Q: What surface does the nanobody cover on this target, a DUF2642 domain-containing protein from Runella?

Target sequence: MGKRLIRVFQAQLSARTSELLNREINVVLKSDQTFFGRCLKIENQLLFLEDQRMHLHTLAFTQIDTVVYDQSATF

Starting nanobody: EVQLVESGGGVVQPGGSLRLSCAASGSTSSIDAMYWYRQAAGIERELIATIYSDGSTVYVDSVKGRFTISRDNSENTMYLQMNSLRAEDTGLYYCAAISYRGGRLSDYWGQGTLVTVSS

Here is the predicted structure of the unmutated complex.
């Protein structure tokens, strides 16, 4: 298995901002909807995500369940 | 540049209502979303309500069913209707706006309006 999936739960987002910035991430909402994109900023209980069509998504922490990213490309 | 000015704060009794306004001026055409935050003394400010450009809204559980965020389609003004107010709703209420254009993310903040729910 060549993949390393890292899971960051909503309560950890503020503490783990530097790990997520400018990284391609999957944001899983409590509704089970998912967003994929590059994390531009995490601040003031908001996660700012730019998708592959260059659209901004501003996701409130209260709607987020987890953030998942693949770290295997760095190993 | 965007300037935000809150108004409508005041003193109310528990169970009362207030309507806050947030007027935006300046380069407002690029605003993607607008927010209400509140801050009680000695606590980090809390995001309580969001309205997106498509009209969709998100609330934290503590205000759901009591607060309604809205936006005037023809005006650059956001509102927060606060009903069934409680002592724990006391705090300084800020509006904020996010713009995203040309790959540039900007956030703007008002100075806050004070809401006091006195028992």
């Amino acid at each position: 298995m060549g993949k390393r999936l890292i899971r960051v739960f909503q309560a950890q987002l503020s503490a783990r901002t530097s790990e997520l910035l400018n990284r391609e991430i999957n944001v899983v909402l409590k509704s089970d909807q998912t967003f994929f994109g590059r994390c531009l900023k995490i601040e003031n209980q908001l996660l700012f995500l730019e998708d592959q069509r260059m659209h901004l998504h501003t996701l409130a922490f209260t709607q987020i369940d987890t953030v998942v990213y693949d770290q295997s490309a760095t190993f | 540049e965007v300037q935000l000015v809150e108004s409508g704060g005041g003193v109310v009794q528990p169970g009362g209502s207030l309507r806050l306004s947030c007027a935006a001026s300046g380069s407002t055409s690029s605003i993607d979303a607008m927010y209400w935050y509140r801050q009680a003394a000695g606590i980090e400010r809390e995001l309580i309500a969001t309205i997106y450009s498509d009209g969709s809204t998100v609330y934290v559980d503590s205000v759901k069913g009591r607060f309604t965020i809205s936006r005037d389609n023809s005006e650059n003004t956001m509102y927060l209707q606060m009903n069934s107010l409680r002592a724990e709703d006391t705090g300084l209420y800020y509006c904020a706006a996010i713009s995203y254009r040309g790959g540039r993310l900007s956030d703007y903040w008002g100075q806050g309006t004070l809401v006091t729910v006195s028992s």

A: Mostly strands, where target Leu40, Leu46, Phe48 and Leu56 lie among polar and charged residues, plus a loop and part of a helix. All structures and binding outcomes here are computed, not measured. Numbering is sequential along each chain, with no antibody scheme.

Q: Take each mutant against the parent sequence, meaning the best design so far. Does L105G favour binding or disfavour it?

A: It strongly disfavours it, by prediction. Binder Leu105, in CDR3, rests against target Lys41, Phe48 and Leu56. Glycine has no side chain to cover that largely nonpolar patch, which probably explains why the mutant has no reliable placement.

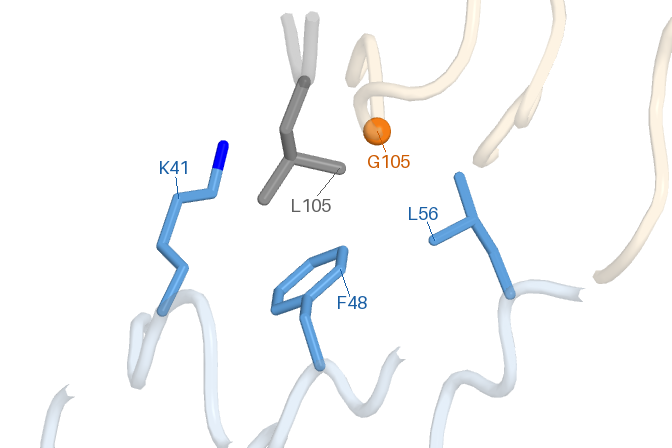
L105G beside target Lys41, Phe48 and Leu56, with the old side chain gray, the new residue orange and target residues blue. In every panel, a dashed line is a polar contact in that particular model; the discussion ignores those that don't recur across predictions.

Q: What verdict would you give Y52V+V58N+Y100H+L105R?

A: Unfavourable; predicted binding falls sharply. In the parent's CDR2, Tyr52 hydrogen-bonds to target Gln63 and the Thr58 backbone, while Val58 only grazes the surface. In CDR3, Tyr100 meets target Leu40 and Leu56 and hydrogen-bonds to Glu50, and Leu105 covers the nonpolar patch. With all four replaced, no dependable complex emerges, and the blame cannot be divided.

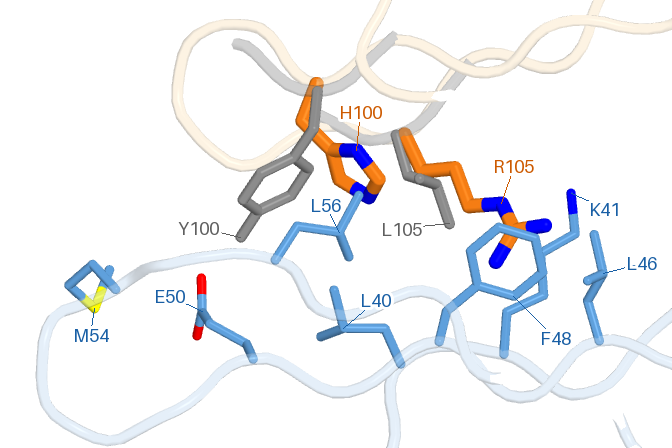
L105R and Y100H, overlaid on the parent's pose, near target Leu40, Phe48, Glu50 and Leu56.

Q: Characterise the binding outcome of L105I.

A: Improved binding is predicted, so this becomes the parent sequence. Binder Ile105 keeps the contacts with target Lys41, Phe48 and Leu56 and also reaches Leu40. Its different branching seems to fit the patch better while staying hydrophobic.

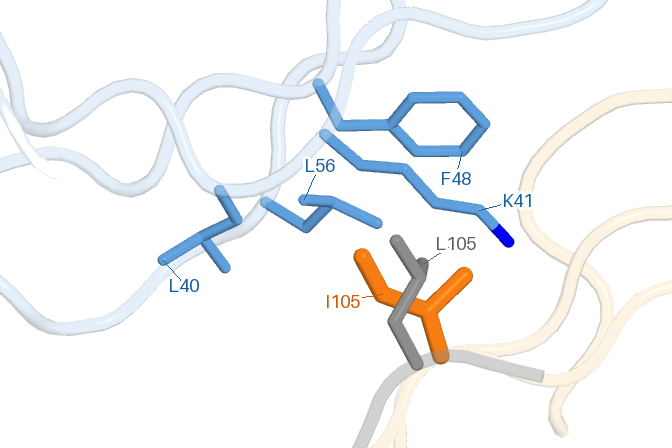
L105I with target Leu40, Lys41, Phe48 and Leu56.

Q: Does V58Q help binding or hinder it?

A: It is predicted to hinder it greatly. Binder Val58 lies against target Gln63 in this parent. Longer, polar glutamine may be hard to accommodate there, though the mutant's placement is too uncertain to show why.

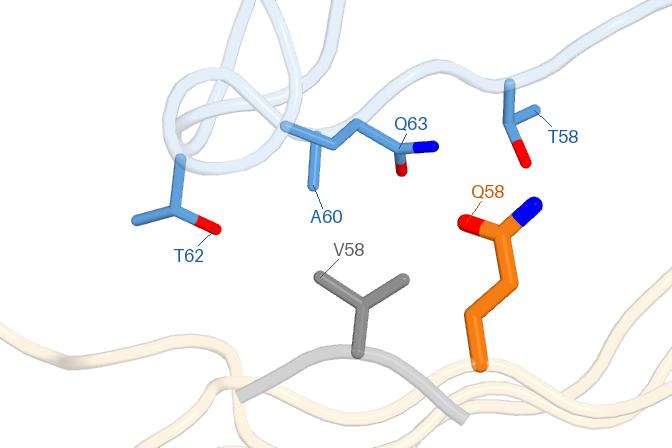
V58Q with target Thr58, Ala60, Thr62 and Gln63.

Q: What is your verdict on A33T?

A: Unfavourable; modelled binding drops steeply. Binder Ala33, in CDR1, only brushes target Thr58. Threonine adds a branch and a hydroxyl that may not fit these particular surroundings, but no trustworthy complex is available to explain the loss.

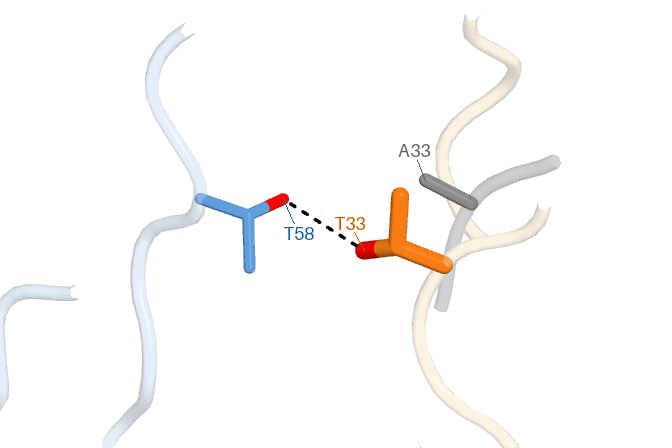
A33T with target Thr58.

Q: How would you characterise I105Y+S106P?

A: Severely impaired binding is predicted, with no settled pose. Binder Ile105 covers the patch around target Phe48, while its neighbour Ser106 makes no lasting contact. Tyrosine brings bulk and a hydroxyl, and proline restricts the CDR3 backbone; either could be responsible.

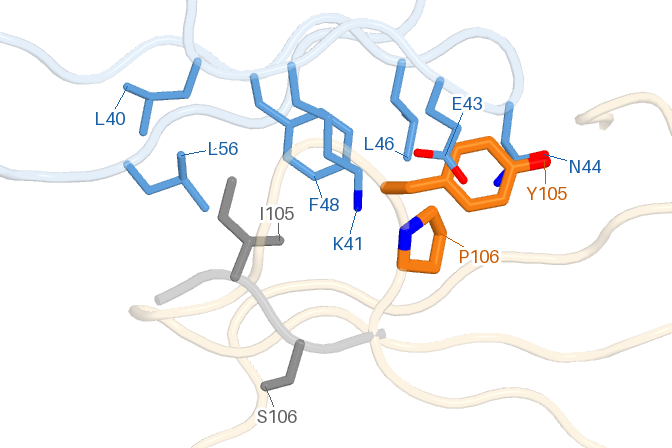
I105Y+S106P, overlaid on the parent's pose, near target Leu40, Lys41, Phe48 and Leu56.

Q: Does S106Y favour binding or disfavour it?

A: It heavily disfavours predicted binding. Binder Ser106 has no regular partner on the target, and the mutant cannot be placed reliably, so contacts do not explain this. An effect on the shape of CDR3 is possible.

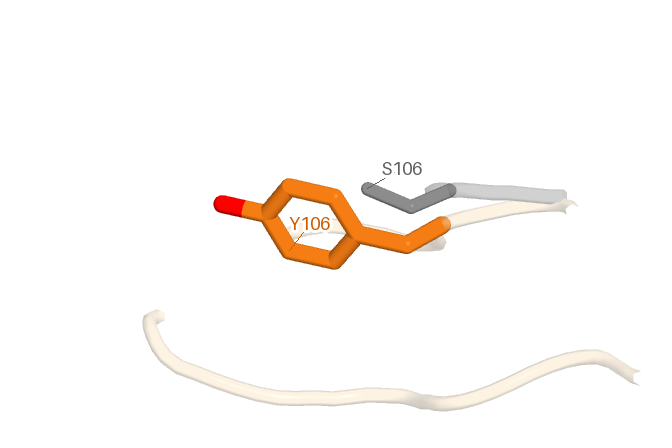
S106Y overlaid on the parent's pose, with no target residue near enough to draw.

Q: What verdict does Y35R+Y59H get?

A: Unfavourable; expected binding goes far down, and the pose becomes uncertain. Binder Tyr35, in CDR1, leans on target Leu46 and hydrogen-bonds to Thr58, whereas Tyr59 in CDR2 just skims target Thr62. Putting a charge beside the leucine is a plausible cause, but the pair does not isolate it.

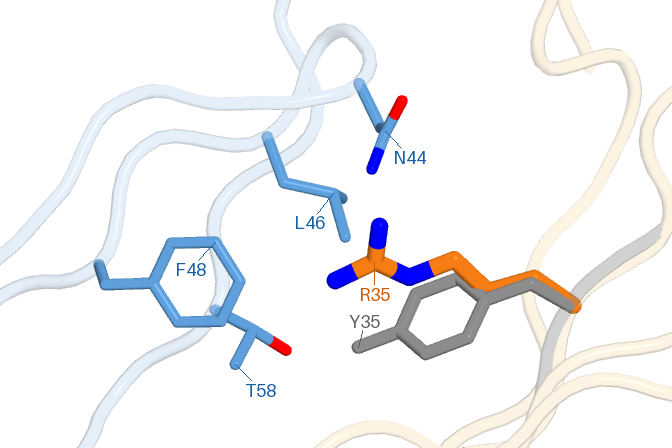
Y35R, overlaid on the parent's pose, near target Asn44, Leu46, Phe48 and Thr58.

Q: Characterise the outcome of D32E+Y52T+I105F+S106Y.

A: Predicted binding improves, and all four mutations enter the parent sequence. In CDR1, Asp32 has no stable contact, but the longer Glu32 reaches target Leu56 and hydrogen-bonds to Thr58. Binder Thr52 trades the tyrosine's hydrogen bonds for packing against target Leu46 and Thr58. Binder Phe105 covers the same residues as isoleucine, and Tyr106 finds no steady partner.

The pose also shifts. Binder Tyr35 loses its bond to target Thr58 and, with framework Leu47, meets target Asn44. Framework Tyr37 exchanges its packing and backbone bond at that asparagine for a side-chain bond. No single mutation earns the credit, but S106Y, harmful alone, is tolerated in this company.

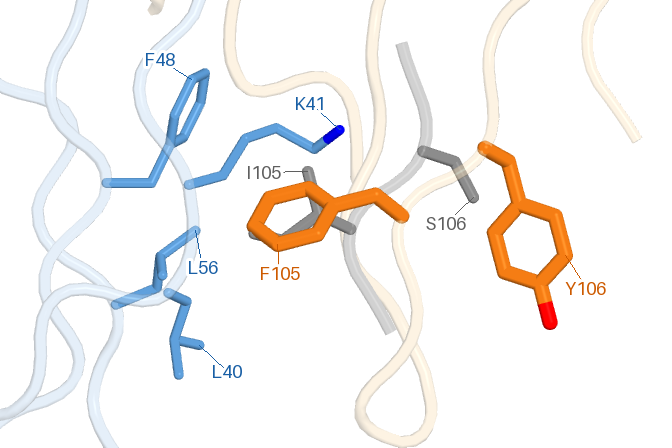
I105F and S106Y with target Leu40, Lys41, Phe48 and Leu56.

Q: Does Y35Q+T50Y+T52W+I98F work for binding or against it?

A: Strongly against, the prediction says. Binder Tyr35, Thr50 and Thr52 all touch target Leu46, and Ile98 in CDR3 meets target Lys41 and Phe48. Three new aromatic side chains may crowd this area just as the ring at binder position 35 disappears, although no credible pose confirms that.

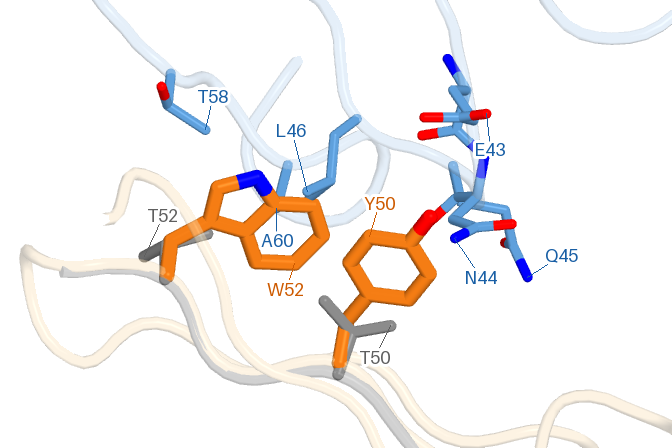
T52W and T50Y, overlaid on the parent's pose, near target Gln45, Leu46, Thr58 and Ala60.

Q: And your verdict on Y35Q alone?

A: Unfavourable; computed binding is much weaker. Binder Tyr35 sits against target Asn44 and Leu46, whereas glutamine scarcely reaches the asparagine. Binder Thr52 also loses target Leu46, and binder Ile98 loses target Lys41. Nonpolar cover for that leucine appears important.

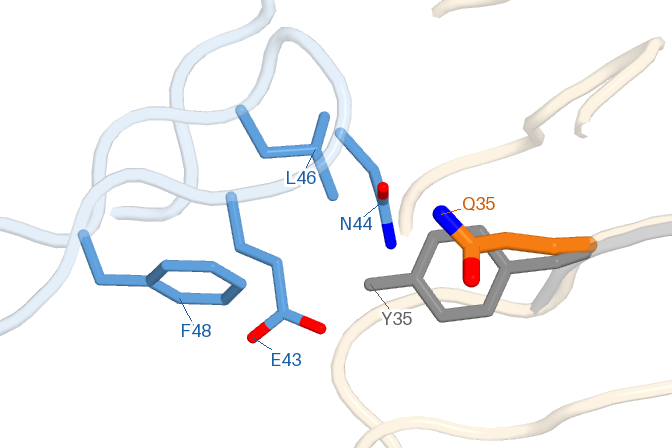
Y35Q with target Glu43, Asn44, Leu46 and Phe48.

Q: Describe the binding outcome of T52Y+F105L.

A: Greatly impaired, by prediction. Binder Tyr52 regains its bonds to target Gln63 and the Thr58 backbone, and binder Leu105 touches the same residues as phenylalanine. The pose shifts, restoring the starting contacts of binder Tyr35 and Tyr37 and breaking Glu32's bond to target Thr58. Recovered hydrogen bonds evidently guarantee nothing; the small threonine, the broad phenylalanine or both may simply fit better.

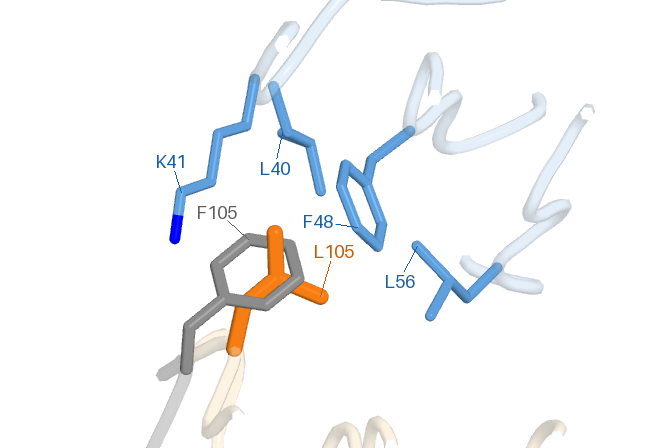
F105L with target Leu40, Lys41, Phe48 and Leu56.

Q: Does E32N+F105M favour binding or disfavour it?

A: It disfavours modelled binding by a wide margin. Binder Asn32 keeps target Leu56 but loses the bond to Thr58, and binder Met105 no longer reaches that leucine. Binder Tyr100 gains packing with target Glu50, and Asp107 in CDR3 gains a salt bridge to target Lys41, yet these do not compensate. Thinner cover of the patch may matter, but neither mutation is isolated.

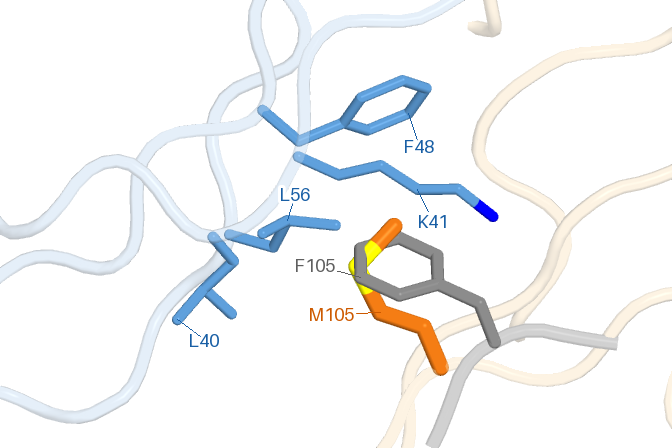
F105M with target Leu40, Lys41, Phe48 and Leu56.

Q: What verdict would you give A33T+Y35P?

A: Favourable; predicted binding goes up, and both join the parent sequence. Binder Ala33 hardly meets target Leu46, while threonine settles against target Phe48 and Thr58. Binder Pro35 gives up target Asn44 but keeps a nonpolar ring on Leu46.

As the pose shifts, binder Tyr37 returns to its packing and backbone bond at target Asn44, and the backbone of framework Arg45 bonds to target Gln45. Binder Leu47 leaves target Asn44, and binder Glu32 loses its hydrogen bond. Since A33T alone harms an earlier parent, its value seems to depend on context; perhaps proline or the intervening mutations make room.

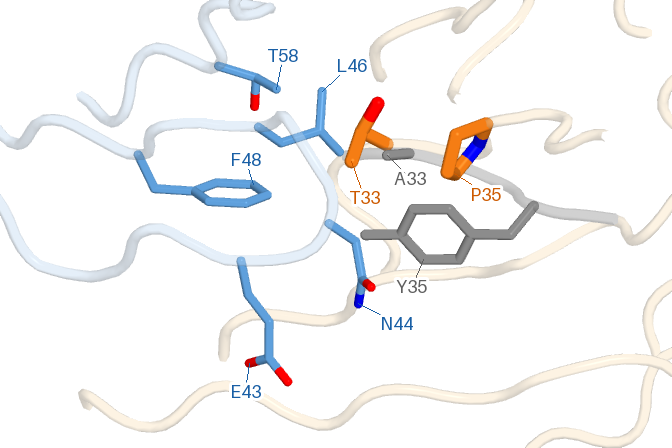
A33T+Y35P with target Asn44, Leu46, Phe48 and Thr58.

Q: Characterise the binding outcome of E32I+Y59V.

A: Essentially unchanged binding is predicted, so the parent sequence stays. Binder Ile32 keeps target Leu56 and adds Phe48, while binder Val59, like tyrosine, only skims target Thr62. Binder Asp61 gains a salt bridge to target Lys30, but binder Tyr100 loses its bond to target Glu50. The gains and the loss may cancel.

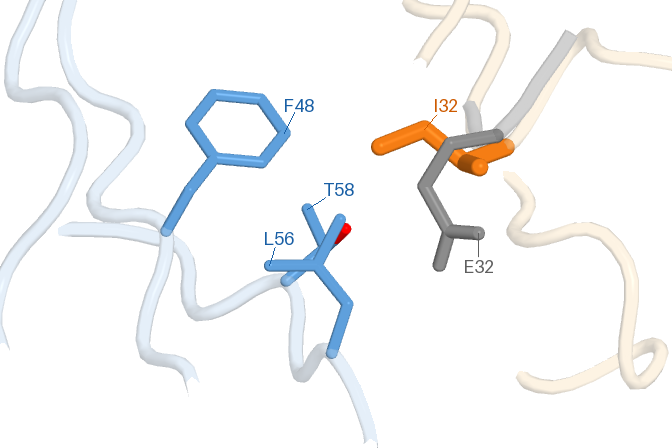
E32I with target Phe48, Leu56 and Thr58.

Q: Does S29I+P35Y+S56N+D107S help binding or hinder it?

A: It hinders predicted binding badly, leaving no convincing pose. Binder Ser29 and Ser56 have no consistent contacts. Replacing binder Pro35, beside target Leu46, with tyrosine might crowd binder Thr33. Losing binder Asp107 removes a salt bridge to target Lys41, though also a like charge near Glu43. These effects cannot be separated.

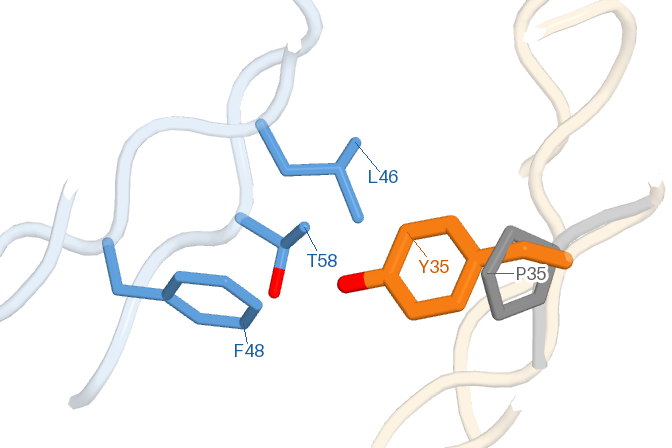
P35Y, overlaid on the parent's pose, near target Leu46, Phe48 and Thr58.

Q: What is the verdict on V58I?

A: Neutral; expected binding is about flat, and valine stays. Binder Ile58 keeps target Gln63 and adds Ala60, and binder Glu32 regains its bond to target Thr58. There seems to be room for a slightly larger hydrophobic residue, without clear benefit.

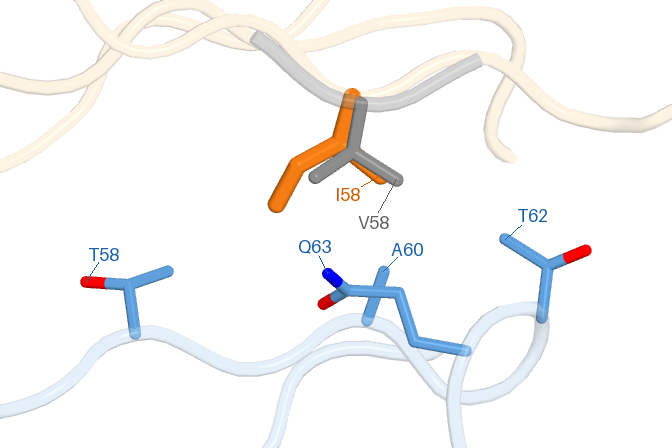
V58I with target Thr58, Ala60, Thr62 and Gln63.

Q: Which design comes out best overall?

A: The one carrying D32E+A33T+Y35P+Y52T+L105F+S106Y. It is predicted to bind far better than the starting nanobody, with a confidently modelled interface.

Final sequence: EVQLVESGGGVVQPGGSLRLSCAASGSTSSIETMPWYRQAAGIERELIATITSDGSTVYVDSVKGRFTISRDNSENTMYLQMNSLRAEDTGLYYCAAISYRGGRFYDYWGQGTLVTVSS

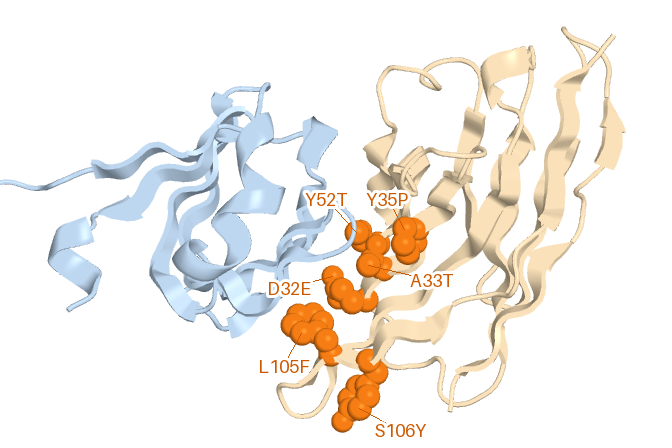
The whole final complex, with the target pale blue, the binder pale orange and side chains that differ from the start as orange spheres.

Q: So what does this target want from a binder?

A: The predictions favour hydrophobic cover of its strands. Binder Ile98, Tyr100 and Phe105 share the patch of target Leu40, Phe48 and Leu56, with the tyrosine also bonding to target Glu50 and binder Asp107 pairing with target Lys41.

Around target Leu46 and Thr58, they favour compact binder residues in combination: Thr33, Pro35 and Thr52. Binder position 32 reaches target Leu56 with glutamate or isoleucine, and binder position 58 suits valine or isoleucine. Framework Tyr37, Arg45, Leu47 and Trp109 hold the target's Asn44 and Gln45 loop, though no mutant tests them.

On the binder, the predictions argue against glycine at 105 and glutamine at 35 or 58. Less certainly, they disfavour arginine at 35 or 105 and several bulky aromatics crowded around target Leu46. They also warn against transplanting mutations singly: A33T and S106Y each harm an earlier parent, yet both belong to the best design.